# Exploring a minibinder against a Cupin type-2 domain-containing protein

The target is a Cupin type-2 domain-containing protein from Actinomycetota.

Target sequence: MNNIFNEKDIEKKIFDDRWVRFAFGSQGKSKTKNLNLGITEFKKNKMSLTHKHDIDEALYILYGKGTVKIGNRSHKVKTGDFIYVPRGTDHTMITDCESDLKIFFIFSGEITIDH

Starting binder sequence: MKKVKVSPKLLAVYEEFKEMYEKYVKGEASADEAVEFARRKLRELPEDFFDLLEKAGLVKSREEFQRLLEGDSEADKKDMEFNFMAIYHLLKAQ

Predicted complex (target, then binder):
Amino acid sequence: MNNIFNEKDIEKKIFDDRWVRFAFGSQGKSKTKNLNLGITEFKKNKMSLTHKHDIDEALYILYGKGTVKIGNRSHKVKTGDFIYVPRGTDHTMITDCESDLKIFFIFSGEITIDH
Amino acid sequence: MKKVKVSPKLLAVYEEFKEMYEKYVKGEASADEAVEFARRKLRELPEDFFDLLEKAGLVKSREEFQRLLEGDSEADKKDMEFNFMAIYHLLKAQ
Repeated sequence: MNNIFNEKDIEKKIFDDRWVRFAFGSQGKSKTKNLNLGITEFKKNKMSLTHKHDIDEALYILYGKGTVKIGNRSHKVKTGDFIYVPRGTDHTMITDCESDLKIFFIFSGEITIDH
Repeated sequence: MKKVKVSPKLLAVYEEFKEMYEKYVKGEASADEAVEFARRKLRELPEDFFDLLEKAGLVKSREEFQRLLEGDSEADKKDMEFNFMAIYHLLKAQ
């Protein structure tokens, strides 16, 4: 297992609205069972699809600003903000028109067992 | 669903949303002006906008939709402001 590495060493997975670098987890540069985390950067002037996960998610805004809808309420977010999205909660992100939005994300360390 | 369907009536208002959105992001229109504009459009085509927002996962009930139209709290207005932006992006994606 590689215990230490820079984000630049992680392959970007490219999506229409963002890229993702998985540091730890099943898709991580280091494969871990109890930690699922990485970084993502959303393109400016975009809206993400509304989605939810069966696992809790925490976010920390590394750079930029935007607006996030979590459940039925909307919140402006910016550099330095922590965000918690409980499992089963719909969420949607709209990025600022002039700023990309870079985020450190964590999914809870408990992995849904395949059954 | 990969793509949210937009009715022909909603496509017809895209240019008005684009114009307001451009003013809004440049600071030439306030958040209150954007909210007021969006509420006016939602009242003109309530069923079309409800269907759009529900299919996009942004509104779960008629009660939530009514709150977008009428809510007076700062939180309610922020929710409408968010949906103003979301509508622009949904219409633009067509």

Every structure and verdict here reflects a computer model's picture of the interface, and none is a laboratory measurement.

## 1. Asp76Ala and Glu81Asp

How does the binder with Asp76Ala and Glu81Asp compare with the starting design in predicted affinity?

Prediction: It matches it closely. Ala76 gives up a salt bridge to target Arg73, and Asp81 loses a marginal contact with target Lys76. Nearby, binder Asp79 replaces binder Glu64 as the partner of target Lys69, and binder Lys92 gains a hydrogen bond to the backbone of target Asn45. These shifts may offset the losses. The starting design remains the current lead.

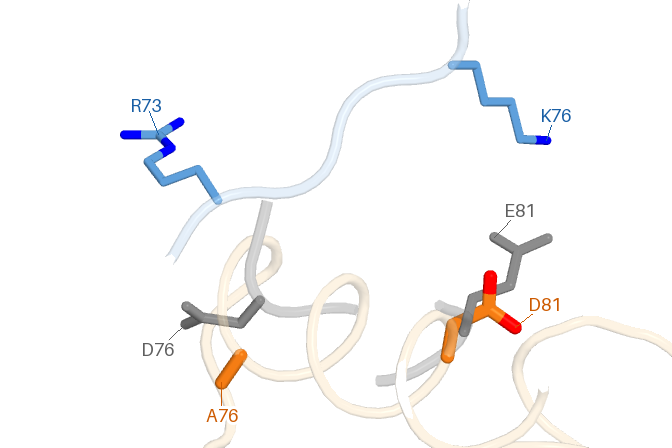
Asp76Ala and Glu81Asp near target Arg73 and Lys76, with old side chains in gray, new ones in orange and target residues in blue. Each close-up shows one of several predicted models, with close polar atoms joined by dashes; some don't hold up in repeat predictions, and the text doesn't count them.

## 2. Ser73Asp and Phe82Arg

What is the verdict on Ser73Asp with Phe82Arg?

Prediction: Strongly detrimental, with no reliable binding pose. In the current lead, binder Ser73 only grazes target Arg73, while Phe82, on helix 5, lies against target Thr67, Val68, Lys69, Ser74, Thr92 and Ile94. Replacing that ring with a charged side chain is the likelier cause, though the two substitutions are not tested apart. Neither is kept.

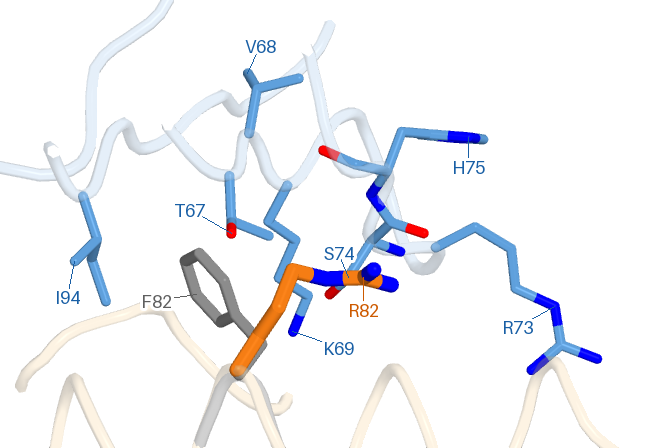
Phe82Arg laid onto the earlier design's pose, among target Thr67, Val68, Lys69, Ser74 and Ile94.

## 3. Val25Arg and Met85Glu

What do Val25Arg and Met85Glu do to predicted affinity?

Prediction: They reduce it. On helix 1, Arg25 keeps valine's contact with target Cys97 and adds a salt bridge to target Glu98. Glu85, like the methionine, only brushes target Thr67 and Ile94. The contacts do not explain the decline, although a charge beside the nonpolar Ile94 could be costly. The current lead stays.

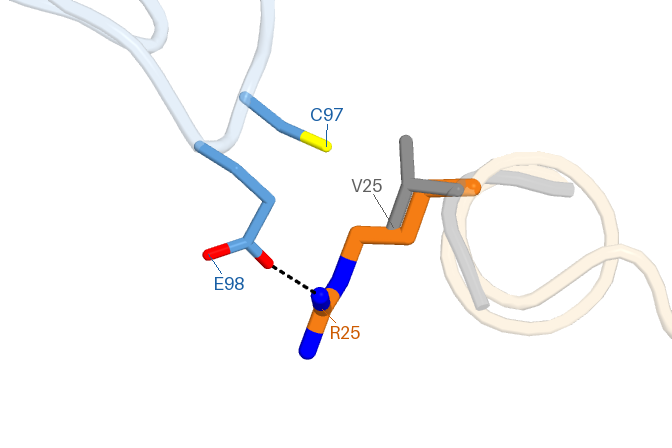
Val25Arg beside target Cys97 and Glu98.

## 4. Glu64Asp and Arg67Pro

Should Glu64Asp and Arg67Pro go into an affinity-maturation round?

Prediction: They are optional, as modelled binding seems unaffected. The shorter Asp64 loses glutamate's salt bridge to target Lys69, and Pro67 drops a faint contact with target Asn72. Binder Lys2 meanwhile settles against target Leu49. These two helix 4 positions appear to contribute little, and the substitutions are not adopted.

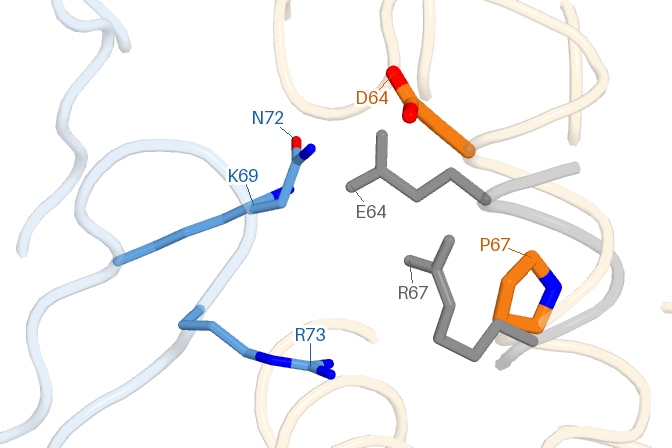
Glu64Asp and Arg67Pro near target Lys69, Asn72 and Arg73.

## 5. Asp79Trp and His89Ile

How does a candidate with Asp79Trp and His89Ile measure up to the current lead?

Prediction: It falls far short. Asp79 forms a salt bridge with target Arg73 and hydrogen bonds with the side chain and backbone of target Ser74. Tryptophan makes none of these, resting instead on target Lys69 and Asn72. Ile89 retains target Met47 and reaches Ile94, but abandons histidine's contacts with Asn45 and Lys46.

Binder Leu58, Glu64 and Asp76 also lose polar links to the target. The new packing seems a poor exchange for this network, and both substitutions are dropped.

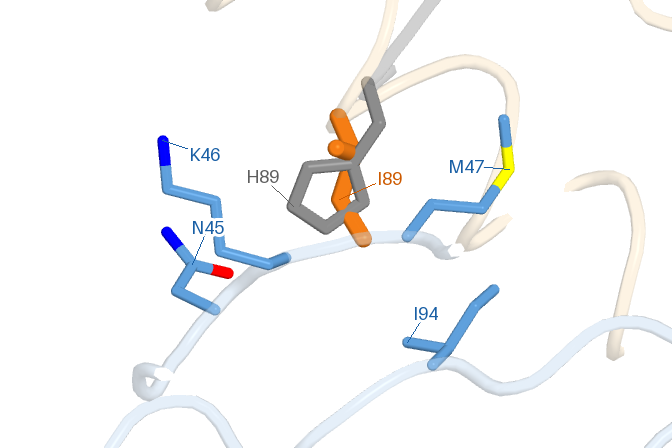
His89Ile beside target Asn45, Lys46, Met47 and Ile94.

## 6. Glu81Leu and Ala86Val

What is the verdict on Glu81Leu with Ala86Val?

Prediction: Strongly detrimental. Leu81 loses only a light touch on target Lys76. Val86 sits against target Met47 as alanine does, but binder Leu58 comes away from target Thr92. The branched valine may disturb the fit of helix 5, though the contact changes are small for so large a drop. The current lead is unchanged.

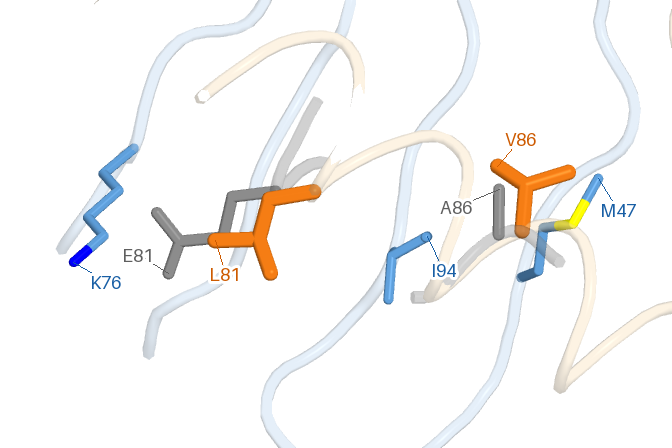
Ala86Val and Glu81Leu with target Met47, Lys76 and Ile94.

## 7. Asp79Lys and Ala86Leu

What happens to predicted affinity with Asp79Lys and Ala86Leu?

Prediction: It falls sharply, and no credible complex emerges. Lys79 puts a positive charge where aspartate pairs with target Arg73, and Leu86 adds bulk where alanine meets target Met47. Either repulsion or crowding could be responsible, and neither substitution is retained.

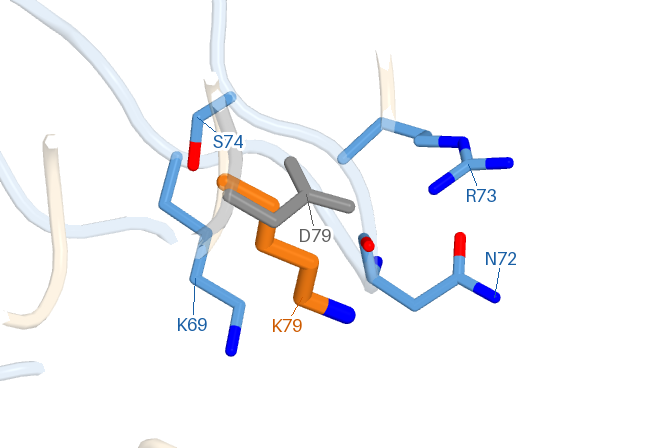
Asp79Lys laid onto the earlier design's pose, near target Lys69, Asn72, Arg73 and Ser74.

## 8. Met85Tyr and Ala86Met

Do Met85Tyr and Ala86Met belong in an affinity-maturation round?

Prediction: No, they seem to undermine binding severely, leaving no dependable pose. In the current lead, Met85 sits just within reach of target Thr67 and Ile94, and Ala86 contacts target Met47. Enlarging both neighbors may keep helix 5 from seating on the target.

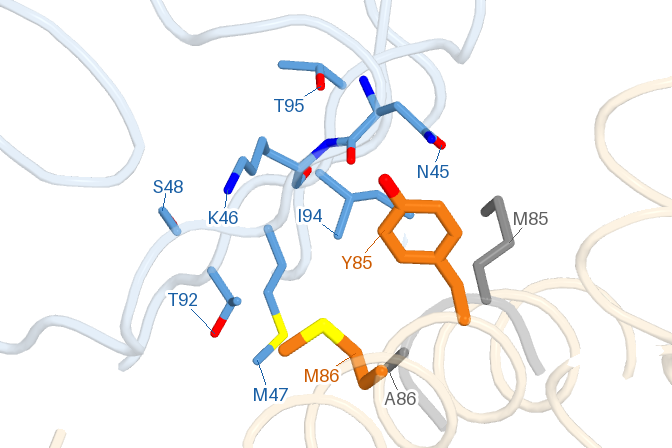
Met85Tyr and Ala86Met near target Met47, Thr92 and Ile94.

## 9. Gly57Arg and Ala86His

Where does the candidate with Gly57Arg and Ala86His stand against the current lead?

Prediction: Far below it. In a binder loop, Arg57 turns glycine's slight contact with target Thr50 into packing and forms a salt bridge to target Asp90. His86 reaches beyond target Met47 to Thr92 and Ile94, while binder Leu58 loses its hold on Thr92. Histidine may be displacing that leucine, so extra contacts need not mean a better fit. The pair is set aside.

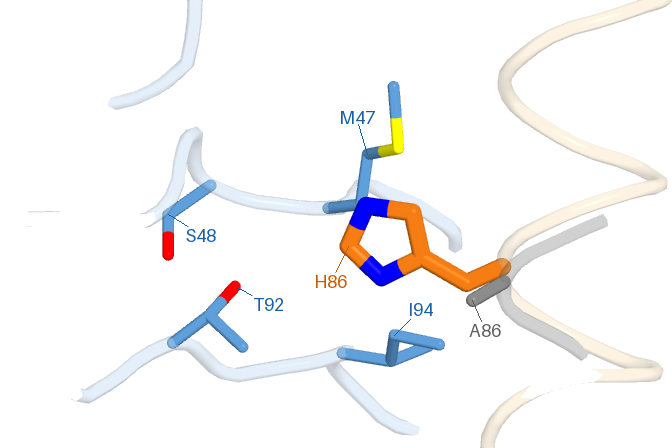
Ala86His among target Met47, Ser48, Thr92 and Ile94.

## 10. Ala86Gly and His89Tyr

What is the verdict on Ala86Gly with His89Tyr?

Prediction: Strongly detrimental. Without alanine's methyl group, Gly86 only skims target Met47 and Ile94. Tyr89 keeps histidine's contacts with target Asn45, Lys46 and Met47, adding a hydrogen bond to Asn45 and packing against Ile94. Glycine may leave a gap and loosen the helix, or the larger ring may fit poorly. The current lead stands.

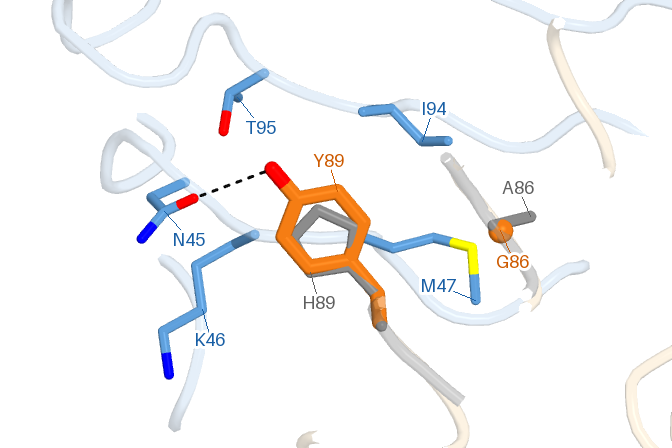
His89Tyr and Ala86Gly beside target Asn45, Lys46, Met47 and Ile94.

## 11. Gly57Arg and Lys60Ser

What do Gly57Arg and Lys60Ser do to predicted affinity?

Prediction: They raise it. Ser60 gives up lysine's salt bridge to target Asp90, but Arg57 supplies one and also lies against target Thr50, which glycine hardly reaches. One residue now provides both charge pairing and packing, a plausible advantage, though the credit cannot be divided between the substitutions.

Arg57 makes the same contacts in candidate 9, which points to Ala86His as the likelier problem there. The candidate with Arg57 and Ser60 becomes the current lead.

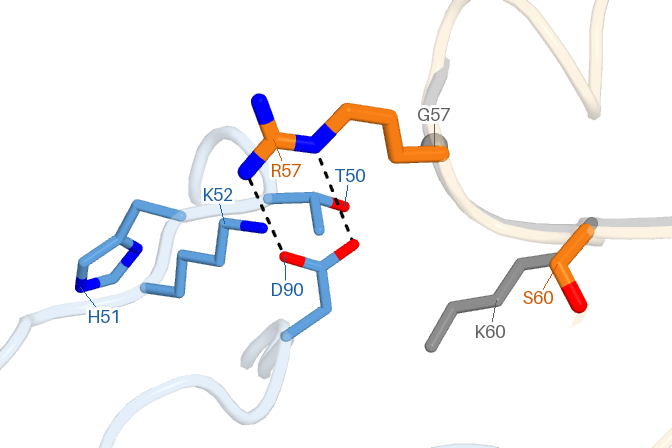
Gly57Arg and Lys60Ser near target Thr50, His51, Lys52 and Asp90.

## 12. Val25Ile and Phe82Glu

Should Val25Ile and Phe82Glu advance to affinity maturation?

Prediction: No, they seem to damage binding badly, and no trustworthy pose is found. Isoleucine is a modest enlargement of the valine touching target Cys97. Glutamate is more drastic, placing a charge where Phe82 covers target Thr92, Ile94 and their neighbors. With arginine also faring poorly here, neither charge looks able to replace the ring.

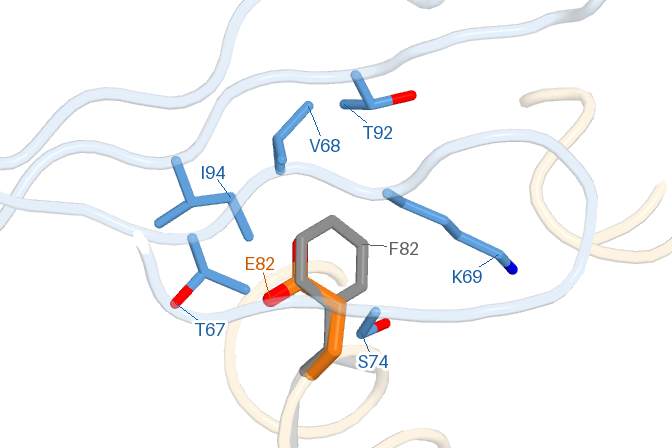
Phe82Glu among target Thr67, Val68, Lys69, Ser74, Thr92 and Ile94.

## 13. Arg57Ile and Leu58Tyr

How does the candidate with Arg57Ile and Leu58Tyr compare with the current lead?

Prediction: It falls well short, by a large margin. Ile57 still meets target Thr50 but cannot form a salt bridge with target Asp90, and Ser60 offers no replacement. Tyr58 preserves leucine's backbone hydrogen bond to target Lys69 and its contact with Thr92, while extending to Met47. The lost charge pair, the bulkier ring or both may be at fault. Arg57 and Leu58 stay.

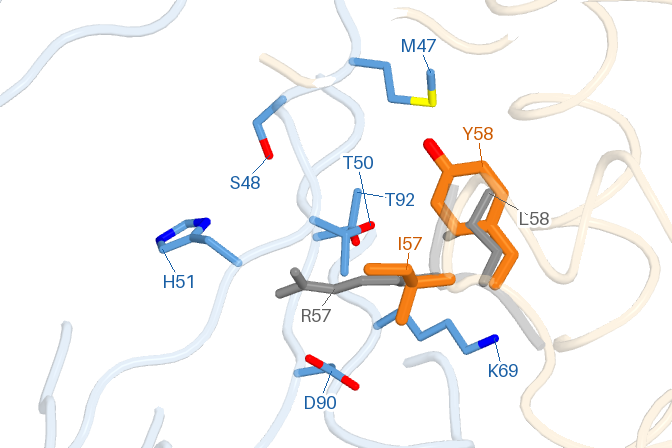
Leu58Tyr and Arg57Ile near target Met47, Thr50, Lys69, Asp90 and Thr92.

## 14. Val25Leu and Ala86Ile

What is the verdict on Val25Leu with Ala86Ile?

Prediction: Strongly detrimental. Leu25 maintains the contact with target Cys97. Ile86 presses against target Met47 and Ile94, which alanine touches only lightly in the current lead. Again the added packing brings no benefit, perhaps because this spot on helix 5 has room for little more than a methyl group. Both substitutions are discarded.

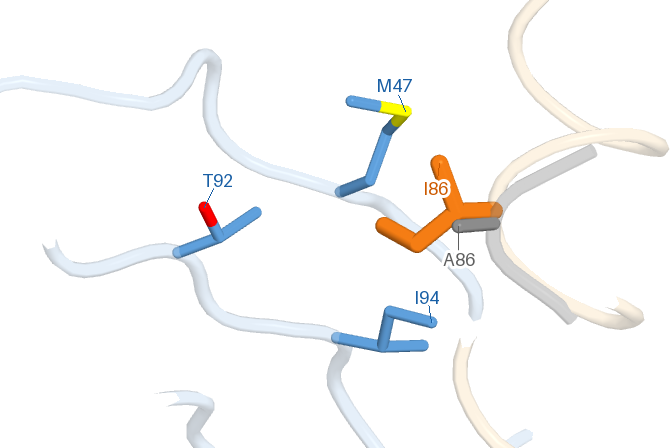
Ala86Ile beside target Met47, Thr92 and Ile94.

## 15. Ala75Trp and Phe82Gln

How do Ala75Trp and Phe82Gln affect predicted affinity?

Prediction: They reduce it greatly, and the binder finds no convincing pose. Trp75 introduces a large ring where alanine nestles against target Arg73. Gln82 is uncharged but lacks phenylalanine's broad nonpolar face for target Thr92 and Ile94. Avoiding charge at position 82 may therefore be insufficient, though the tryptophan could also contribute. The current lead is retained.

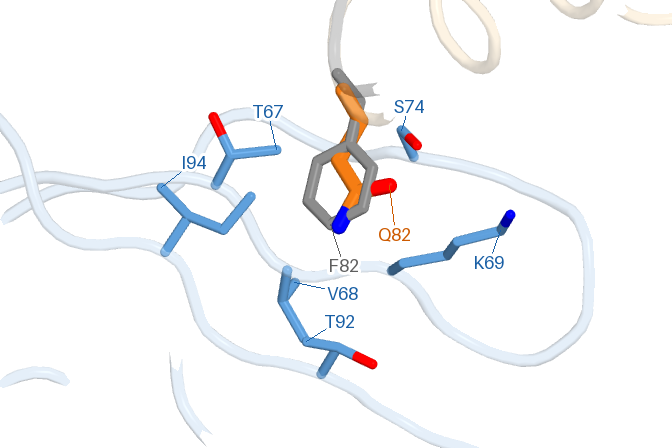
Phe82Gln among target Thr67, Val68, Lys69, Ser74, Thr92 and Ile94.

## 16. Tyr21Asp and Phe82Asn

Are Tyr21Asp and Phe82Asn worth taking into affinity maturation?

Prediction: No, they seem to weaken binding drastically, with no reliable complex formed. Aspartate is probably too short to reproduce the hydrogen bond from Tyr21, on helix 1, to target Asn45. The small, polar Asn82 would leave much of phenylalanine's site uncovered, consistent with the other replacements there.

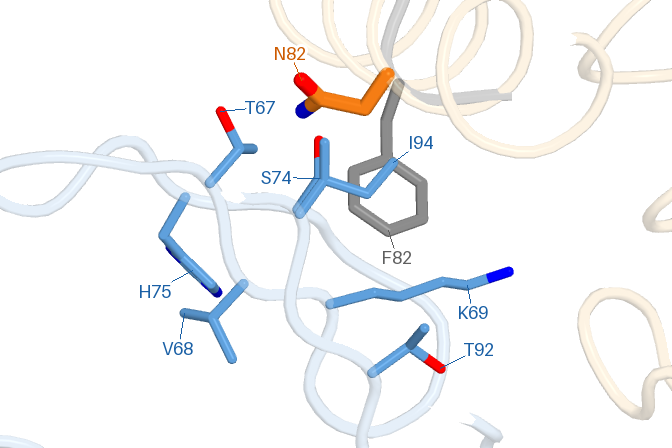
Phe82Asn laid onto the earlier design's pose, near target Thr67, Lys69, Ser74, Thr92 and Ile94.

## 17. Met1Ser and Lys78Leu

How does the candidate with Met1Ser and Lys78Leu compare with the current lead?

Prediction: It outperforms it. Ser1 loses only a glancing contact with target Leu49. On helix 5, Lys78 makes a backbone hydrogen bond to target Ser74, whereas Leu78 lies against Ser74 and Lys76. Leucine may help by adding nonpolar contact and removing a positive charge near target Lys76, although its effect is not isolated. Both substitutions are carried forward.

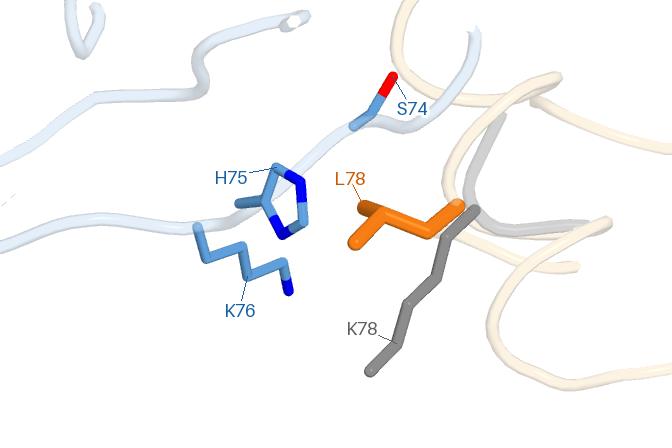
Lys78Leu beside target Ser74, His75 and Lys76.

## What does this target want from a binder?

The best design is candidate 17, which carries Met1Ser, Gly57Arg, Lys60Ser and Lys78Leu. It is predicted to bind far better than the starting design, with a confidently modelled interface.

Final binder sequence: SKKVKVSPKLLAVYEEFKEMYEKYVKGEASADEAVEFARRKLRELPEDFFDLLEKARLVSSREEFQRLLEGDSEADKLDMEFNFMAIYHLLKAQ

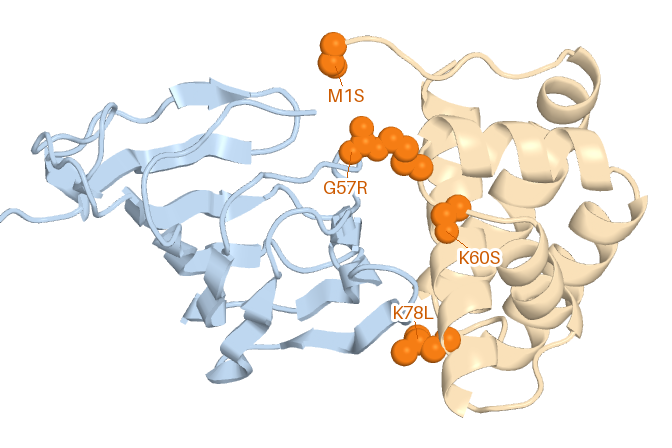
The whole final complex, with the target in pale blue, the binder in pale orange and side chains that differ from the start as orange spheres.

The predictions favor an interface built on helix 5. Phe82 spreads a nonpolar ring across the target's strands around Thr67, Thr92 and Ile94, and Asp79 offers a small acidic group to target Arg73 and Ser74. Leu78 adds packing at target Ser74 and Lys76, Met85 meets target Ile94, and His89 and Leu90 cover target Met47. Position 86 appears to suit alanine, since every candidate with a larger or smaller residue there fares far worse.

Beyond that helix, the predictions favor a positive side chain for target Asp90, best supplied here by Arg57 alongside Ser60, with Leu58 against target Thr92. Tyr21 and Val25 hold the edge at target Asn45 and Cys97. The salt bridges from binder Glu64 and Asp76 seem more dispensable.

Because the substitutions all come in pairs, these preferences are inferences. The predictions argue against polar or charged residues at binder position 82, a bulky or positive residue at 79, any of the tested replacements for Ala86, and leaving target Asp90 without a partner.